Client: The target is hydroxymyristoyl-ACP dehydratase from Aeromonas: MDSSLLPALLARQVTSDGVQLLLHLSADLPWFAGHFPGAPLLPGVTQLQLAIHFARAEKLFTGEFQGMDQLKFQRPLRPDDRCWLILRAHGDGQLRFEYRLGSAEDVDTLPLASNGRVKLS

The starting nanobody is: QVQLVETGGGLVQPGGSLRLSCTASGFSFSISIMTWYRQAPGKQRELVAVINGLGGIANYTDSVRGRFTISRDNTKNMVYLQMNSLKPEDTAVYYCNVLDDDSWGQGTQVTVSS

Predicted starting complex, target first:
Amino acid sequence: MDSSLLPALLARQVTSDGVQLLLHLSADLPWFAGHFPGAPLLPGVTQLQLAIHFARAEKLFTGEFQGMDQLKFQRPLRPDDRCWLILRAHGDGQLRFEYRLGSAEDVDTLPLASNGRVKLS
Amino acid sequence: QVQLVETGGGLVQPGGSLRLSCTASGFSFSISIMTWYRQAPGKQRELVAVINGLGGIANYTDSVRGRFTISRDNTKNMVYLQMNSLKPEDTAVYYCNVLDDDSWGQGTQVTVSS
Repeated sequence: MDSSLLPALLARQVTSDGVQLLLHLSADLPWFAGHFPGAPLLPGVTQLQLAIHFARAEKLFTGEFQGMDQLKFQRPLRPDDRCWLILRAHGDGQLRFEYRLGSAEDVDTLPLASNGRVKLS
Repeated sequence: QVQLVETGGGLVQPGGSLRLSCTASGFSFSISIMTWYRQAPGKQRELVAVINGLGGIANYTDSVRGRFTISRDNTKNMVYLQMNSLKPEDTAVYYCNVLDDDSWGQGTQVTVSS
């Protein structure tokens, strides 16, 4: 795996319905360039793509992408931020993701940056 | 099963151009981050270019920035690498890949020589 394309994984915790991953969004990640000059932030579509990548790597699903809904992007994720990616798998073929800003282990106290649902076959 | 088929390589003069194509199947292409790598004789495979799923963000290794352009067509499940101002040091086998997969196609040979 080419780590220059992915956030660094700082911590991993198994939860009752999935996993939560503490990520460091290195300023060197290719997704910050050009989006946007003077105010770099992690693109919403990239947040979705990384959530799917890590969920597949964690074996939270085996199906194919069928769609997405309930996407909300409320706070920017910026170069060198630390954030928790919270992944929840449901038996109905759905994956939920959340990004929360910060590194505190009690993730529910952290500000929500984004969330959404991914439909899987 | 992820399948990646690279085409478009060939022998070209320094300063010339080639357009590489990658046909992808076996995964959800439109939500996948796609990459081009190259491997020169005696060297490790190195990242050349990367593009996110909807094509909004692309990035390049420094040695090709300004000369190469990655693009994608989600309706055809294809990724492209337009290579301009080619130099002998661009000689390599070029591979496309998807971010989360260990499978590789056969690649396509690019040779830049007078």

Consultant: All the structures and binding effects discussed here are computed predictions, not laboratory measurements.

Client: Numbering each chain sequentially, the first variant makes the binder substitutions Ile31→Trp and Asn59→Ile. What happens?

Consultant: The starting design has no reliable placement on the target, so neither old residue has assignable contacts. The pair is expected to hurt, and the start remains the incumbent. The variant cannot be placed reliably either, which leaves the reason open.

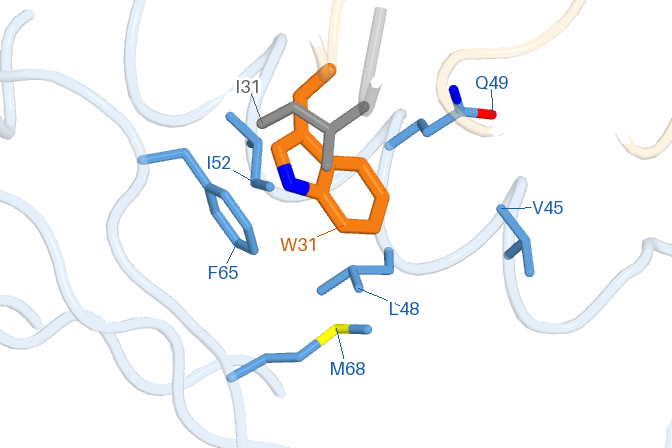
Ile31→Trp near target Val45, Leu48, Gln49, Ile52, Phe65 and Met68, with the old side chain gray, the new one orange and target residues blue. Dashes in these pictures mark polar contacts in a single prediction; some don't hold up in repeat predictions, and the text doesn't count them.

Client: What about Asn52→Met with Asn59→Arg, both in CDR2?

Consultant: Again, the old contacts are unknown. Predicted affinity rises sharply, and this becomes the incumbent. The binder now has a defined pose: Met52 lies against target Trp31, Thr46 and Gln49, while Arg59 rests on target Pro30 and Trp31 and hydrogen-bonds to the backbone of Pro30 and Ala33. Methionine probably supplies flexible nonpolar packing, and arginine the reach to find backbone carbonyls, but their shares cannot be separated.

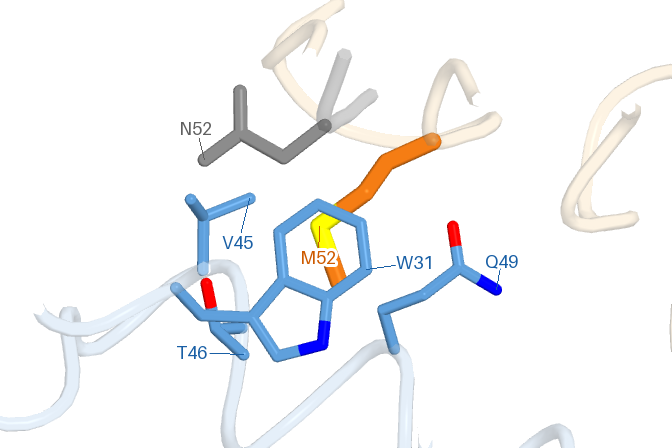
Asn52→Met beside target Trp31, Val45, Thr46 and Gln49.

Client: And Leu99→Phe in CDR3?

Consultant: Leu99 sits against target Leu5, Leu6 and His53. The substitution is computed to be strongly unfavorable. Phenylalanine keeps those neighbors and adds target Asp2, so the trouble may be how a large, rigid ring fits among them.

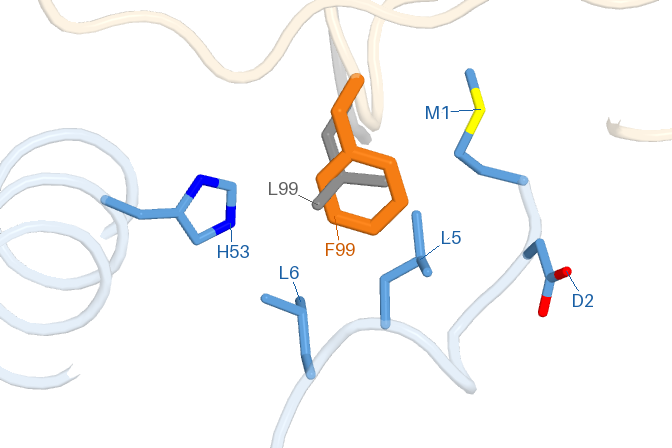
Leu99→Phe among target Met1, Asp2, Leu5, Leu6 and His53.

Client: How does Leu54→Ile with Leu99→Val fare?

Consultant: Leu54 touches target Leu48, Gln49 and Phe65, with a backbone hydrogen bond to Gln49; Leu99 touches target Leu5, Leu6 and His53. This variant is expected to be a stronger binder, and both substitutions carry forward. Ile54 keeps its predecessor's contacts and adds target Ile52, while Val99 retains only target Leu6. Isoleucine's branching may suit its hydrophobic patch better, though either change could be responsible.

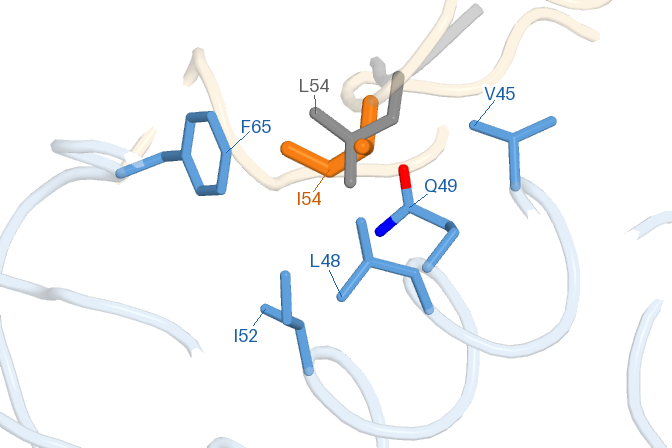
Leu54→Ile with target Val45, Leu48, Gln49, Ile52 and Phe65.

Client: Suppose Ile54→Leu and Arg59→Asn restore two starting residues.

Consultant: Ile54 contacts target Leu48, Gln49, Ile52 and Phe65, and Arg59 engages target Pro30, Trp31 and Ala33. Predicted affinity falls, so the incumbent stays. Leu54 gives up target Ile52, and Asn59 holds on to Pro30 but loses Trp31 and Ala33. Both losses plausibly contribute.

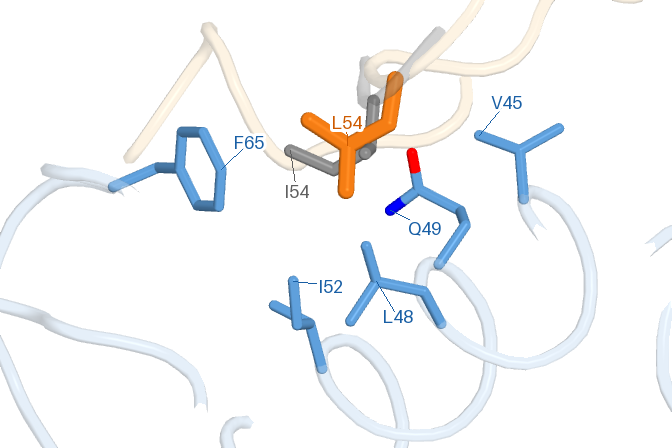
Ile54→Leu with target Val45, Leu48, Gln49, Ile52 and Phe65.

Client: What does Arg59→Tyr do alone?

Consultant: Arg59 bonds to the target backbone at Pro30 and Ala33 and leans on Pro30 and Trp31. Tyrosine is expected to hurt. It lies against Pro30 and Ala33 without those bonds, and binder Ile57 loses target Trp31. A new backbone hydrogen bond from binder Asp100 to target Asp2 apparently does not compensate.

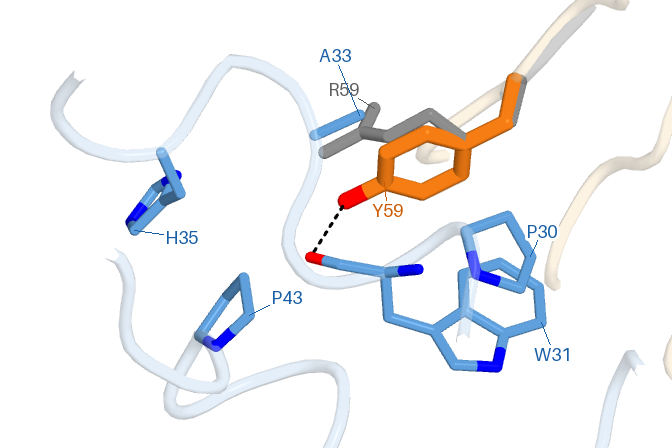
Arg59→Tyr near target Pro30, Trp31, Ala33, His35 and Pro43.

Client: And Gly53→Leu in CDR2?

Consultant: Gly53 makes a backbone hydrogen bond to target Gln49. Predicted affinity falls steeply. Yet the bond survives, Leu53 reaches target Phe65, and binder Ile54 gains target Val45. The contacts do not explain this result.

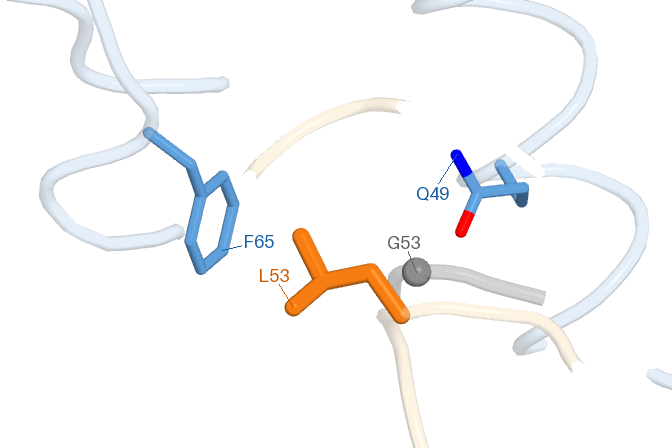
Gly53→Leu beside target Gln49 and Phe65.

Client: What follows from Ile33→Arg with Gly55→Pro?

Consultant: Ile33, in CDR1, rests on target Gln49, and Gly55, in CDR2, just grazes target Val45. The variant is expected to be a much weaker binder. It no longer settles into a dependable pose. Burying a charge or constraining the loop with proline could each be the cause.

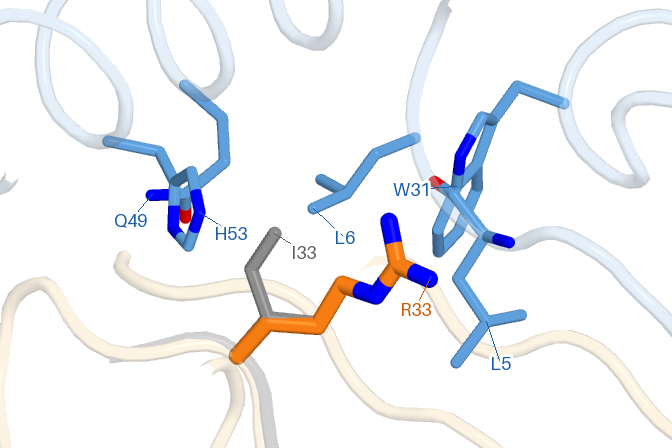
Ile33→Arg, overlaid on the earlier design's pose, with target Leu5, Leu6, Trp31, Gln49 and His53.

Client: How about Ile54→Tyr?

Consultant: Ile54 nestles among target Leu48, Gln49, Ile52 and Phe65. Tyrosine is computed to be highly unfavorable. The backbone bond to Gln49 persists, but the ring meets target Val45, Leu48 and Met68 and leaves Ile52 and Phe65. It is probably too long to sit where isoleucine does.

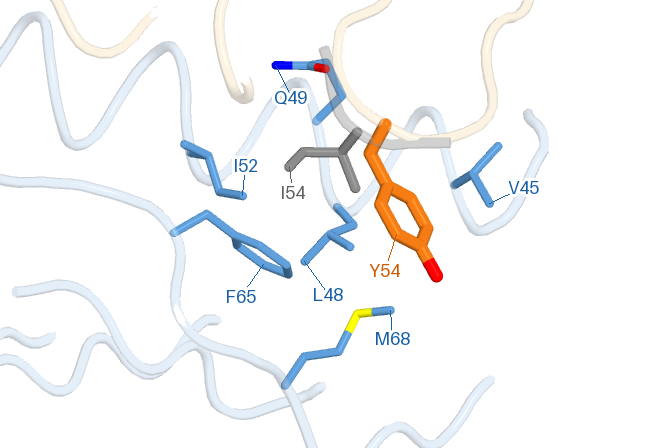
Ile54→Tyr among target Val45, Leu48, Gln49, Ile52, Phe65 and Met68.

Client: And Ser28→Leu together with Ile54→Thr?

Consultant: Ser28, in CDR1, hydrogen-bonds to the backbone of target Gly63, and Ile54 fills the patch just described. The pair is expected to hurt badly. Leu28 touches target Gly63 and Glu64 but lacks the bond. Thr54 adds a side-chain hydrogen bond to target Gln49 yet loses isoleucine's packing. A polar bond seems a poor trade for that hydrophobic contact, although Leu28 may share the blame.

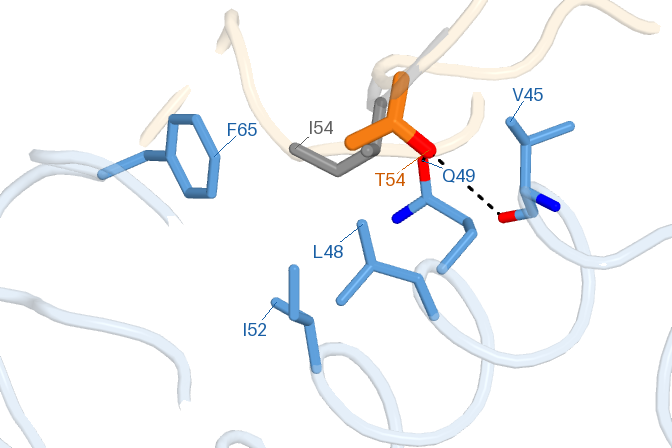
Ile54→Thr with target Val45, Leu48, Gln49, Ile52 and Phe65.

Client: What happens with Arg59→Met?

Consultant: Arg59 combines packing against target Pro30 and Trp31 with bonds to the Pro30 and Ala33 backbone. Predicted affinity falls a long way. Methionine preserves the packing but cannot donate hydrogen bonds, and binder Ile57 again loses target Trp31. This suggests that arginine's polar tip matters beyond its long stem.

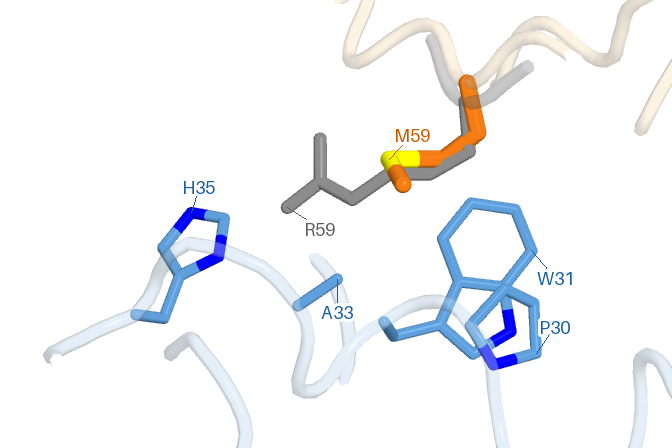
Arg59→Met near target Pro30, Trp31, Ala33 and His35.

Client: What about Ser28→Ala plus Gly53→Arg?

Consultant: Ser28 bonds to target Gly63, and the Gly53 backbone to target Gln49. Predicted affinity is about unchanged, and the incumbent stays. Ala28 loses its bond and only brushes target Arg56, Arg53 keeps the backbone bond, and binder Ile54 gains target Val45. Unless opposing effects cancel, the serine bond is worth little, and size alone cannot explain leucine's result at binder position 53.

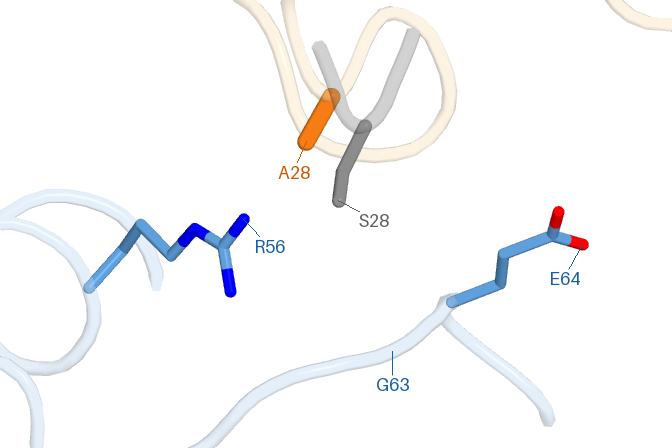
Ser28→Ala beside target Arg56, Gly63 and Glu64.

Client: And Gly53→Ala by itself?

Consultant: Glycine offers only its backbone bond to target Gln49. The substitution is computed to be roughly neutral and is not kept. Alanine makes the same bond, and binder Val99 picks up target Leu5. A methyl group seems to be tolerated without adding anything useful.

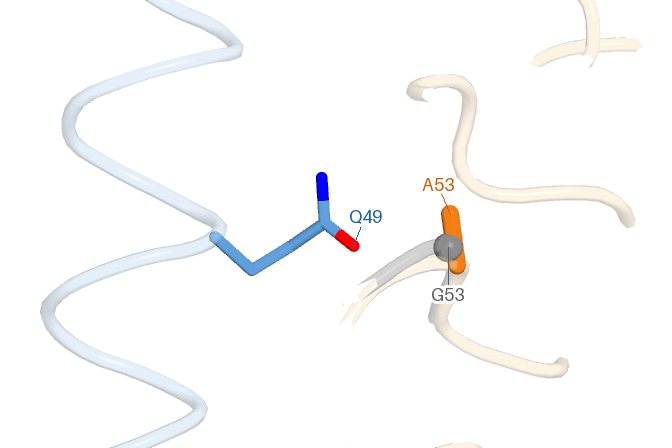
Gly53→Ala next to target Gln49.

Client: In CDR3, what do Val99→Met and Asp100→Thr do?

Consultant: Val99 touches target Leu6, while Asp100 lies against target His53 and hydrogen-bonds to it. A far weaker binder is expected. Met99 reaches target Leu5 as well as Leu6, but Thr100 scarcely meets His53. Losing the aspartate's bond is a plausible cause, as is the extra bulk at 99.

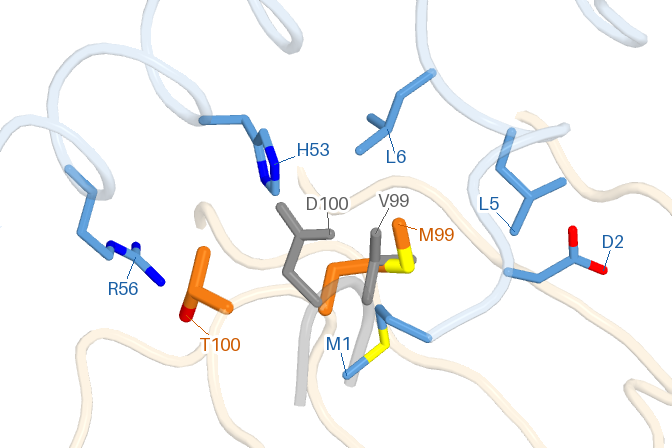
Val99→Met and Asp100→Thr with target Met1, Asp2, Leu5, Leu6, His53 and Arg56.

Client: In CDR1, how do Phe29→Asn and Ile31→Leu fare?

Consultant: Phe29 skims target Glu64. Ile31 sits against target Ile52, Phe61 and Phe65, with a backbone bond to Gln49. Together the substitutions are expected to hurt. Asn29 finds no lasting partner, while Leu31 keeps the old contacts and adds target Arg56 and Glu64. Binder Val99 and Asp100 gain target Leu5 and Leu6 respectively, but Ser28 loses its bond to target Gly63 and Asp100 lets go of target His53. Those indirect losses may outweigh the added packing.

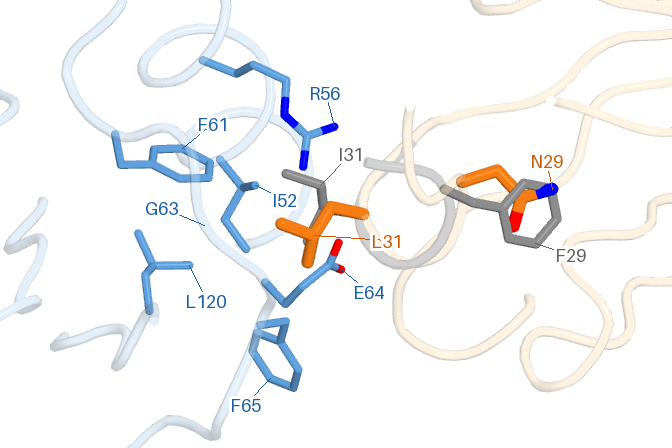
Ile31→Leu and Phe29→Asn near target Ile52, Arg56, Phe61, Gly63, Glu64 and Phe65.

Client: What about Phe29→Asp?

Consultant: Phe29 has only that glancing contact with target Glu64. The change is computed to be unfavorable. Asp29 forms a salt bridge with target Arg56 and touches Glu64, and CDR3 gains contacts with target Leu5 and Leu6. However, binder Ser28 loses target Gly63 and Ile54 loses target Ile52. Perhaps phenylalanine supports the loop's shape, which a salt bridge cannot replace.

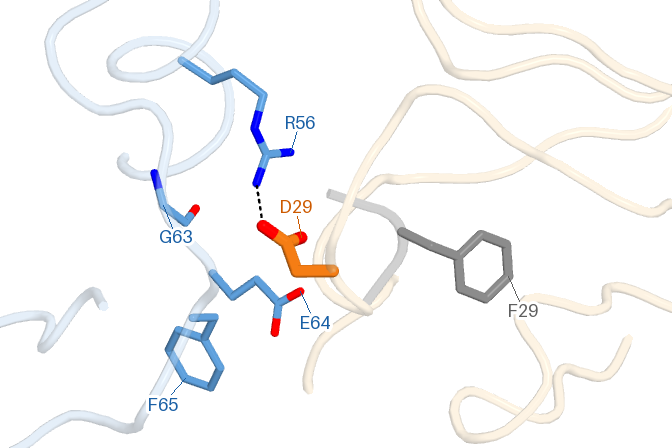
Phe29→Asp, with the old binder overlaid on the new pose, near target Arg56, Gly63, Glu64 and Phe65.

Client: And Phe29→His with Val99→Leu?

Consultant: Phe29 lightly touches target Glu64, and Val99 rests on target Leu6. Predicted affinity falls. His29 has no stable contact, while Leu99 spans target Leu5, Leu6 and His53. Binder Ser28 loses its bond, and Ile54 stops packing against target Gln49 and Ile52. That fits a shaping role for Phe29, though Leu99 may contribute.

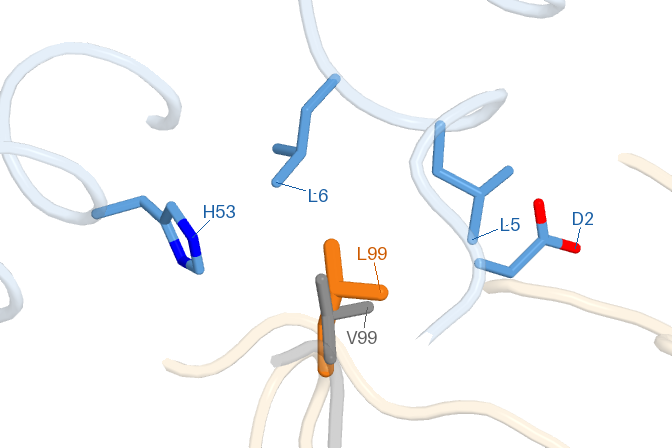
Val99→Leu among target Asp2, Leu5, Leu6 and His53.

Client: What does Ser28→Gln do?

Consultant: Ser28 bonds to the backbone of target Gly63. Glutamine is expected to help, and this variant becomes the incumbent. Gln28 hydrogen-bonds to the backbone of both Gly63 and Phe65 on the target and lies along Glu64. Its longer reach and its amide, which can both donate and accept, probably let it bridge this loop.

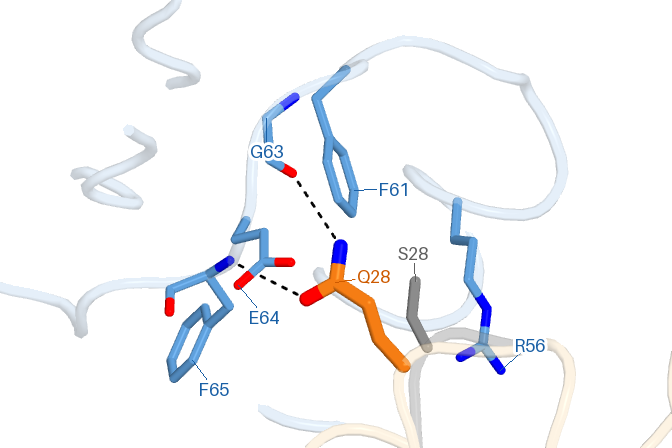
Ser28→Gln beside target Arg56, Phe61, Gly63, Glu64 and Phe65.

Client: Which design comes out best overall?

Consultant: The one carrying Ser28→Gln, Asn52→Met, Leu54→Ile, Asn59→Arg and Leu99→Val. It has a confidently modelled interface and is expected to be a much stronger binder than the start.

Its sequence is: QVQLVETGGGLVQPGGSLRLSCTASGFQFSISIMTWYRQAPGKQRELVAVIMGIGGIARYTDSVRGRFTISRDNTKNMVYLQMNSLKPEDTAVYYCNVVDDDSWGQGTQVTVSS

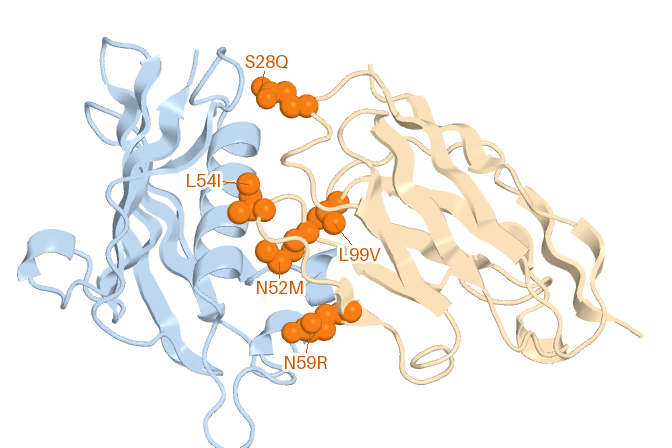
The final complex, with the target pale blue, the binder pale orange and side chains that differ from the start as orange spheres.

Client: So what does this target want from a binder?

Consultant: The predictions favor a nonpolar center with hydrogen bonds at its edges. Binder Ile31 and Ile54 cover the patch around target Phe65, while Val50, Met52 and Ile57 gather on target Trp31. The binder backbone at 31, 53 and 54 bonds to target Gln49.

At the edges, they favor long polar side chains that reach the target's backbone: arginine at binder 59 and glutamine at 28, each supported by single substitutions. Near target Leu6 and His53, they favor compact Val99 beside hydrogen-bonding Asp100, though that evidence comes largely from paired changes. Framework Tyr37 and Leu47 add contacts with the target's N-terminal stretch.

They disfavor aromatic rings at binder 54 and 99, leucine at 53, and replacing Phe29 despite its slight contact. Threonine at 54, and arginine at 33 with proline at 55, also look unfavorable, but appear only in pairs. Additional contacts often accompany lower predicted affinity here, so a side chain is best judged by its fit and by what its neighbors lose.